Q: The target is a bacterial DUF4253 domain-containing protein: MINLEVIKHYQTNGINCDVTTKDVINKLQDWDRRFGVTISDVEHDQVTVYFQTLPDNLQELAIEIYDFCPDVIDQGYGCMDDMLSMMSESSQEINEEIRALLEGVDMDNPDFGLQILANVLKIEQKVSLWWD

The starting nanobody, numbered sequentially along its chain, is: QVQLVESGGGSAQPGGSLRLSCAVSGSWFFVLRMGWFRQAPGKQRELVARIKRRRGTTNYADSVKGRFTISRDNGWNTVYLQSNSLKPEDSAVYYCNVRIFTLLEHIPVHYWGQGTQVTVSS

Predicted structure:
Amino acid sequence: MINLEVIKHYQTNGINCDVTTKDVINKLQDWDRRFGVTISDVEHDQVTVYFQTLPDNLQELAIEIYDFCPDVIDQGYGCMDDMLSMMSESSQEINEEIRALLEGVDMDNPDFGLQILANVLKIEQKVSLWWD
Amino acid sequence: QVQLVESGGGSAQPGGSLRLSCAVSGSWFFVLRMGWFRQAPGKQRELVARIKRRRGTTNYADSVKGRFTISRDNGWNTVYLQSNSLKPEDSAVYYCNVRIFTLLEHIPVHYWGQGTQVTVSS
Repeated sequence: MINLEVIKHYQTNGINCDVTTKDVINKLQDWDRRFGVTISDVEHDQVTVYFQTLPDNLQELAIEIYDFCPDVIDQGYGCMDDMLSMMSESSQEINEEIRALLEGVDMDNPDFGLQILANVLKIEQKVSLWWD
Repeated sequence: QVQLVESGGGSAQPGGSLRLSCAVSGSWFFVLRMGWFRQAPGKQRELVARIKRRRGTTNYADSVKGRFTISRDNGWNTVYLQSNSLKPEDSAVYYCNVRIFTLLEHIPVHYWGQGTQVTVSS
């Protein structure tokens, strides 16, 4: 069973998104049972989750993450279009790491952020959750 | 890499004003919130003011409410602190602090400026 004393210490939550500390603990316990997880970078409104195993359907996990922590997309990977526009205006090239995140992603699809998150899960085997 | 540059500090008389600025530079980031902290000698660093990108929500320390105003440019690259009605107890080093999501690290990270001195005569 995962040790979540650090979550209790910080009272980590997303109260602005109606996610309580108890909800965070329950989700992490559920993910630990399903995937095996460890955590790091814990703050009052932030936790990073590392997955020991991943499901075959990464899009489904990405949707589950978005439902639990909207900022991963709404203030994160769903802002990739803005970041790309900024880089294009500055004539900077896209490096290899960014290209890997965009592999197979349709940037014209309104759900491109979820597609990017699925790639992040595959490449990094982690997600940082935060509620602003 | 993300870098922060503060400016606008200096000396003021009681009742005077200063405007602090903090510019954020770097690549592949999305600013989540920006703010100012301060630290007087022998004291702990304390929040002065913060502005969040979501909804533009602001928070102020009680000691500065009604006297200080936090703002930012449209691009979220620069945060400002308009510091009015300054008092000697406002003397401190003021630090810009930003919370940024970066694609390089895939995690929100806090970045701190170098600090800028504000000195209000007693």

A: All structures and outcomes here are computed predictions, untested by experiment.

Q: The first candidate combines F101V and P108R in CDR3. Phe101 rests on the target's Gly76 and Tyr77, and Pro108 on Gln46 and Trp130. How should it rank against the start?

A: Far below it in predicted binding. The nanobody shifts: Val101 meets Met83, Arg108 keeps only Trp130, and the binder's Trp28 loses several hydrophobic contacts. Either edit could be responsible, and neither is kept.

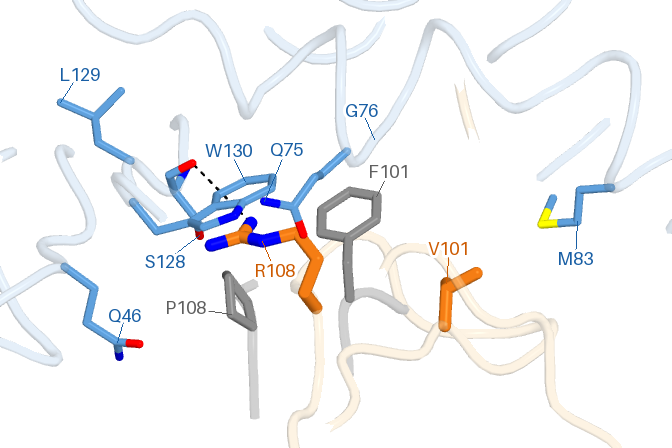
F101V and P108R near the target's Gly76, Met83 and Trp130, with old side chains gray, new ones orange and target residues blue. The close-ups each come from a single predicted structure, whose polar contacts are dashed; the text follows the consensus of the predictions, so the two can differ.

Q: In CDR3, Arg99 forms a salt bridge with the target's Asp45 and a hydrogen bond with Gln46. Will the target be bound less tightly after R99T?

A: Yes, less tightly in the prediction. Threonine makes no stable contact, probably being too short to reach this acidic patch. Arg99 stays.

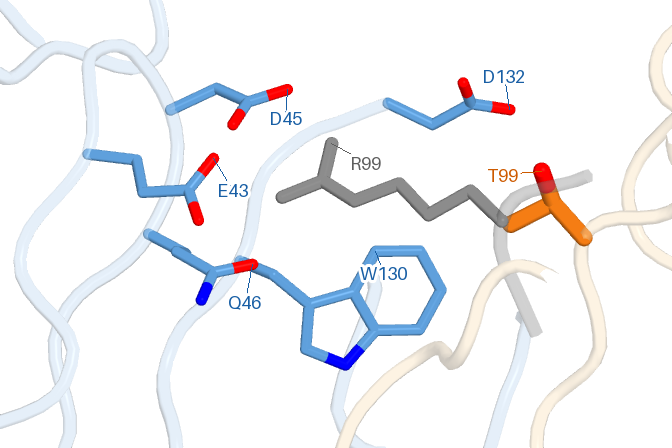
R99T beside the target's Glu43, Asp45 and Gln46.

Q: Trp28 in CDR1 lies against the target's Met83, Leu84, Met87, Ile94 and Ile98. Tell me whether W28S affects binding.

A: It seems to: predicted binding weakens sharply. Serine only grazes Gln92, presumably leaving that hydrophobic pocket unfilled. Trp28 stays.

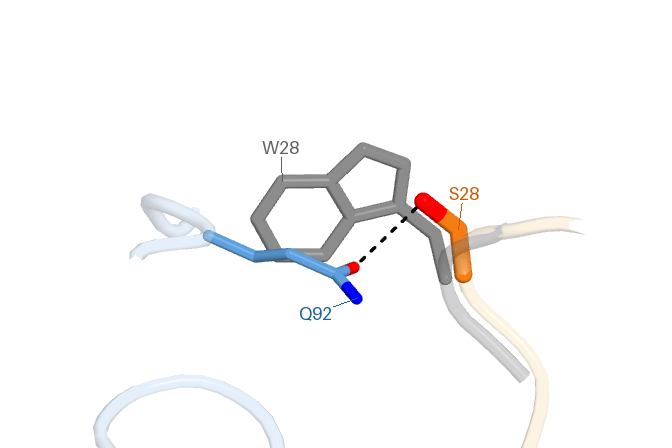
W28S near the target's Gln92, with the old binder laid onto the new pose.

Q: Phe30 in CDR1 touches the target's Gln75, Cys79 and Met83, while Phe101 covers Gly76 and Tyr77. Is F30T with F101E a gain-of-affinity change?

A: No, predicted affinity falls steeply, and the pair is dropped. No reliable pose emerges, so the new contacts are unknown. Removing both rings and adding a negative charge near an acidic target may contribute.

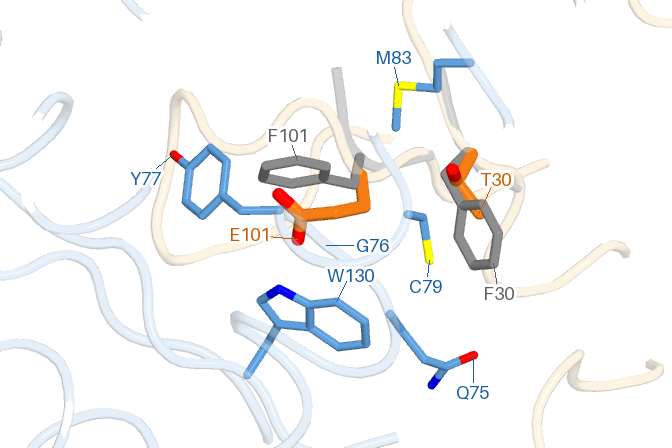
F30T and F101E laid onto the earlier pose, near the target's Gly76, Tyr77 and Cys79.

Q: Is binding gained or reduced with F30R and P108Y, replacing the ring on the target's Cys79 and the proline on Gln46 and Trp130?

A: Gained, by prediction, and this becomes the working design. Arg30 keeps Cys79 and pairs with Asp82. Tyr108 lies on Ser128 and Trp130 and hydrogen-bonds to the backbone of Asp71 and Gln75. The binder's Lys52 also picks up the target's Asp132. Either edit could supply the gain.

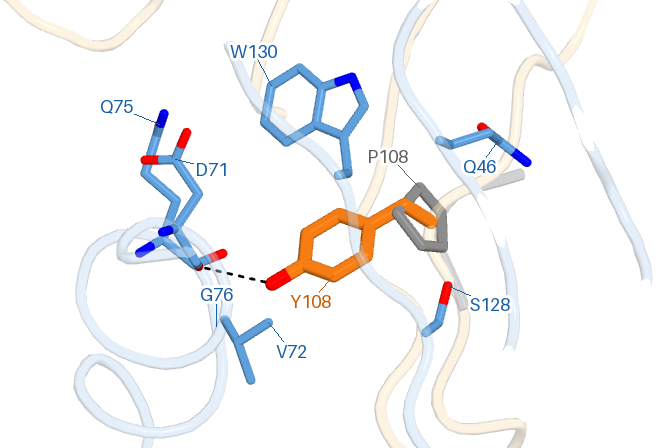
P108Y among the target's Asp71, Gln75, Ser128 and Trp130.

Q: Arg54 in CDR2 forms salt bridges with the target's Asp71 and Asp74 and touches Gln75. What would you expect from R54P?

A: Much weaker binding, likely. Proline just brushes Gln75, offers the aspartates no charge and may constrain the loop. Arg54 stays.

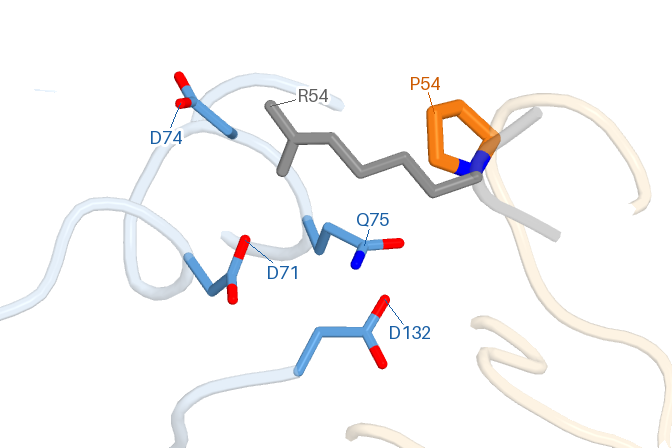
R54P beside the target's Asp71, Asp74 and Gln75.

Q: Tyr108 sits on the target's Ser128 and Trp130 and bonds to nearby backbone. How should Y108R rank against the working design?

A: Far below it in predicted binding, so tyrosine remains. Arginine finds no lasting partner, and the binder's Arg30 and Lys52 lose their salt bridges. A ring seems to suit this site better than a flexible, charged chain.

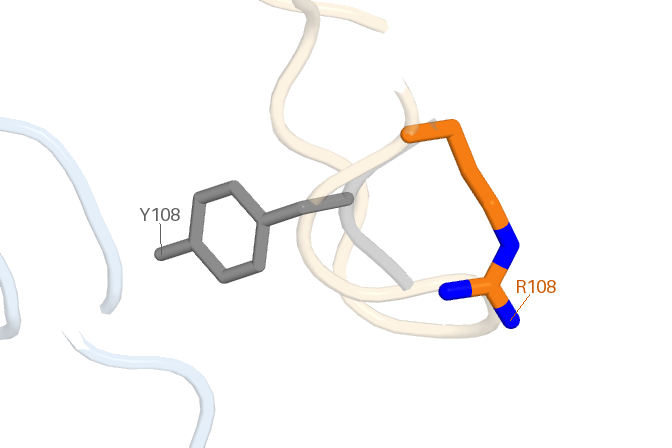
Y108R, with the old binder laid onto the new pose.

Q: In CDR3, Leu104 touches the target's Ile98, and Glu105 bonds through its backbone to Lys126. Will the target be bound less tightly after L104Y with E105F?

A: Yes, the model has it less tightly bound, and both are discarded. Phe105 keeps the backbone bond, but Tyr104 makes no consistent contact. Losing the leucine's packing may matter, though the edits are not separated.

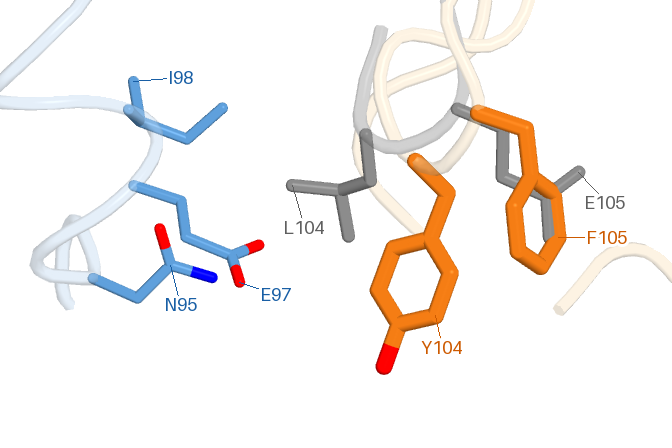
L104Y and E105F near the target's Asn95, Glu97 and Ile98.

Q: Leu103 in CDR3 nestles among the target's Tyr77, Met80, Met83, Ile98 and Leu101. Tell me whether L103Y affects binding.

A: It seems to: predicted binding improves, and Tyr103 joins the working design. It gives up Ile98 and Leu101 but lies against Gly76, Tyr77, Met80 and Met83, hydrogen-bonding to the Gly76 backbone. The flat ring may fit this helical surface better.

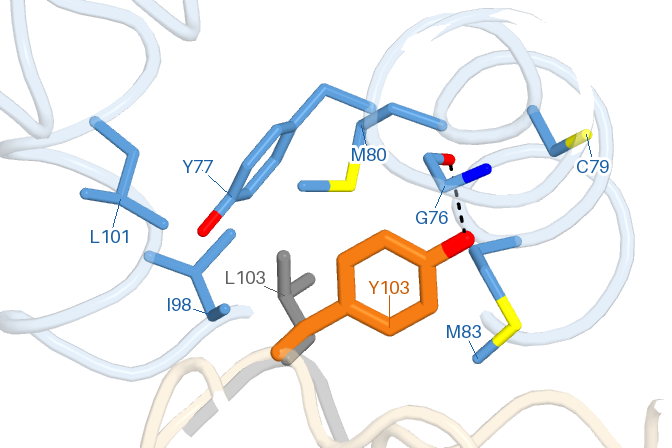
L103Y among the target's Gly76, Tyr77, Met80 and Met83.

Q: Trp28 still fills the target's pocket between Met83 and Ile98. Is W28Y a gain-of-affinity substitution?

A: No, predicted affinity is about unchanged, and Trp28 stays. Tyrosine keeps Met83, Met87 and Ile98 and bonds to the backbone of Glu93 and Asn95, perhaps offsetting the loss of Leu84 and Ile94. Given the serine result, a large ring seems to be what counts.

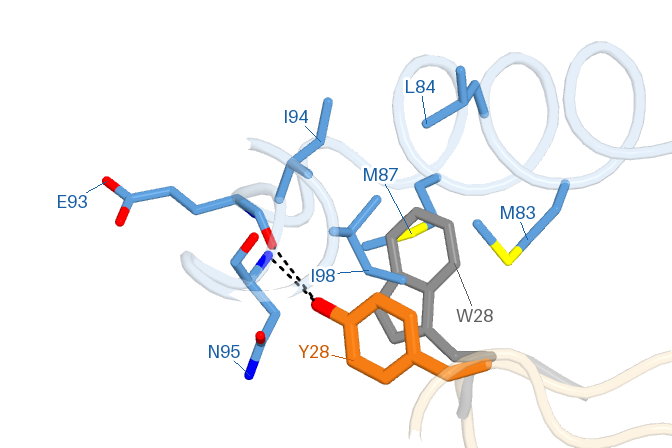
W28Y among the target's Met83, Met87, Asn95 and Ile98.

Q: Ile107 in CDR3 only skims the target's Asp41, Thr48, Lys126 and Ser128. Is binding gained or reduced with I107V?

A: Neither, in the prediction, so isoleucine is retained. Valine still skims Lys126 and Ser128, and the missing carbon probably contributes little.

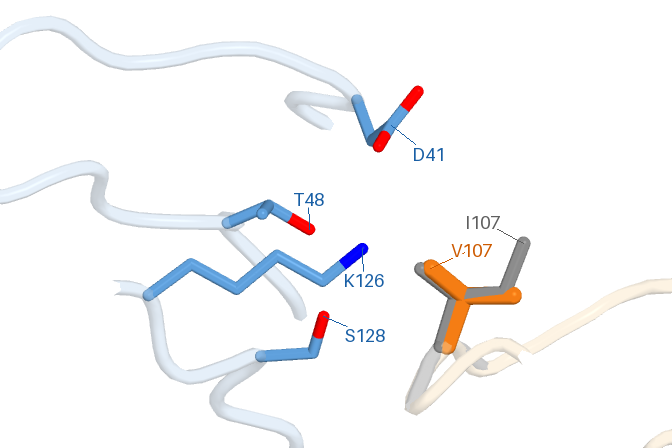
I107V near the target's Lys126 and Ser128.

Q: Arg30 touches the target's Cys79 and pairs with Asp82, while Tyr103 bonds to Gly76. What would you expect from R30E with Y103F?

A: Roughly unchanged binding, and neither is adopted. Glu30 keeps Cys79 without the salt bridge, and Phe103 keeps the ring's packing, adding Cys79. Unless the edits offset each other, neither the salt bridge nor the hydroxyl appears essential.

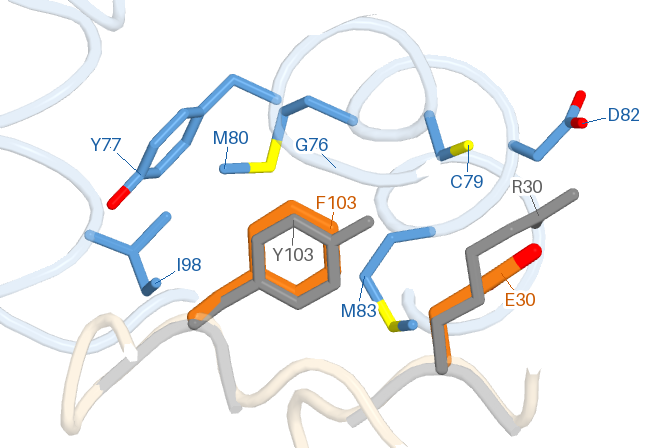
R30E and Y103F near the target's Gly76, Cys79, Asp82 and Met83.

Q: Arg33 in CDR1 bridges to the target's Asp45 and Asp132 and leans on Trp130. How should R33Y rank against the working design?

A: Above it in predicted binding, so Tyr33 is carried forward. It keeps only Trp130, and the contacts don't readily explain the gain. Ring against ring may be favorable, while the binder's Arg99 and Lys52 still serve the two aspartates.

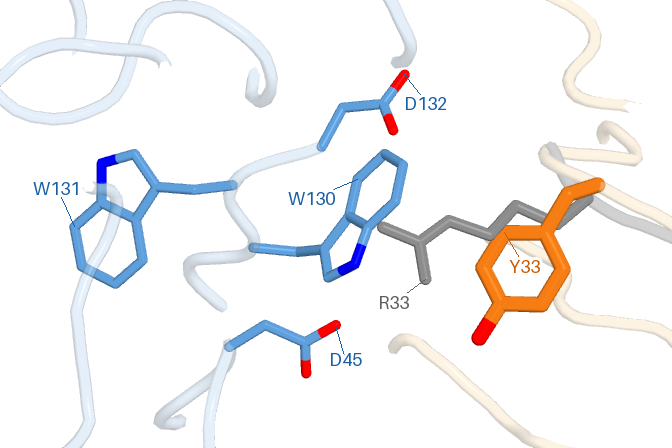
R33Y beside the target's Asp45, Trp130 and Asp132.

Q: Tyr108 now rests on the target's Ser128, Leu129 and Trp130. Will the target be bound less tightly after Y108W?

A: No, about equally tightly as modelled, so Tyr108 stays. Tryptophan also reaches Asp71, Gln75 and Gly76 and hydrogen-bonds with Gln46 and Ser128. The extra contacts bring no clear benefit, suggesting that either ring suffices.

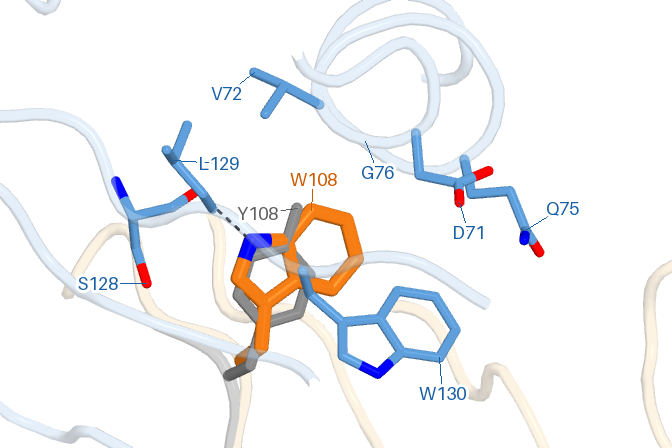
Y108W among the target's Asp71, Gln75, Ser128 and Trp130.

Q: Arg30 now touches only the target's Cys79. His106 in CDR3 hydrogen-bonds to Tyr77 and sits against Leu101, Val120 and Glu124. Tell me whether R30N with H106Y affects binding.

A: It seems to: predicted binding weakens, and both are left out. Asn30 trades Cys79 for a bond to the Gln75 backbone. Tyr106 keeps the packing but loses the hydrogen bond to Tyr77. Since position 30 appears to accept even glutamate, losing histidine is the likelier cause, though that is unproven.

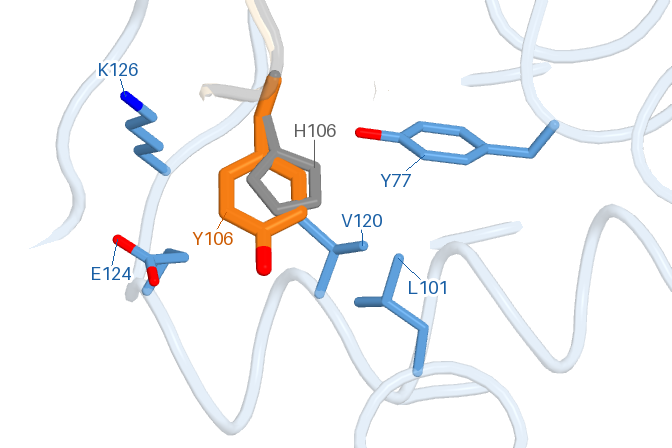
H106Y among the target's Tyr77, Leu101, Val120 and Glu124.

Q: Glu105 bonds through its backbone to the target's Lys126, and Tyr108 covers Ser128 to Trp130. Is E105D with Y108W a gain-of-affinity change?

A: No, predicted affinity stays about level, and the working design stands. Asp105 keeps the backbone bond, and Trp108 spreads much as before, adding Val72. As Y108W alone is neutral, shortening the acid probably matters little.

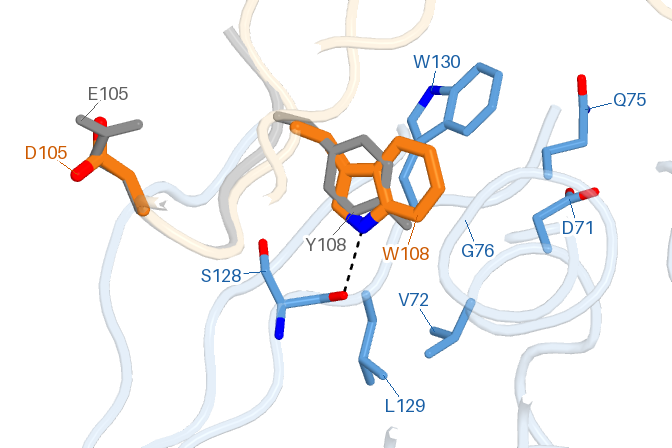
E105D and Y108W, with the target's Val72, Gln75, Ser128 and Trp130.

Q: Which design is best overall?

A: The one carrying F30R, R33Y, L103Y and P108Y, with a confidently modelled interface and far better predicted binding than the start: QVQLVESGGGSAQPGGSLRLSCAVSGSWFRVLYMGWFRQAPGKQRELVARIKRRRGTTNYADSVKGRFTISRDNGWNTVYLQSNSLKPEDSAVYYCNVRIFTYLEHIYVHYWGQGTQVTVSS

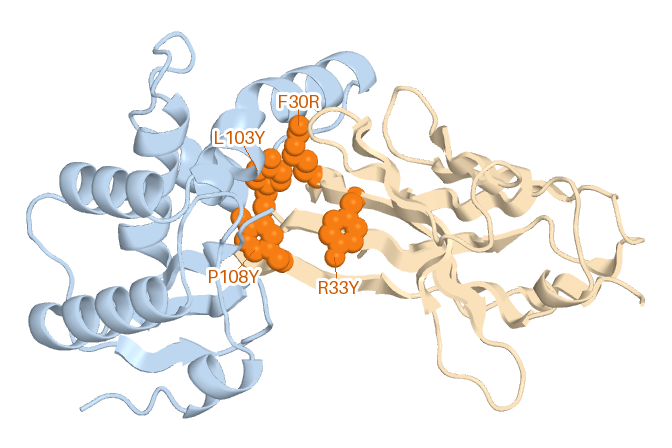
The final complex, with the target pale blue, the binder pale orange and changed side chains as orange spheres.

Q: What does this target want from a binder?

A: The predictions favor aromatic rings on its hydrophobic surfaces: tryptophan or tyrosine at binder position 28 for the Met83 pocket, tyrosine or perhaps phenylalanine at 103 beside Tyr77, and tyrosine at 33 and tyrosine or tryptophan at 108 against Trp130. They favor arginine at 54 for Asp71 and Asp74, and at 99 for Asp45.

Phe101, Leu104 and His106 seem worth keeping, although the evidence comes from paired edits. Position 107 accepts valine, 105 accepts aspartate, and 30 appears to tolerate either charge. The predictions argue against a small polar residue at 28, arginine at 108, and giving up the arginines at 54 and 99.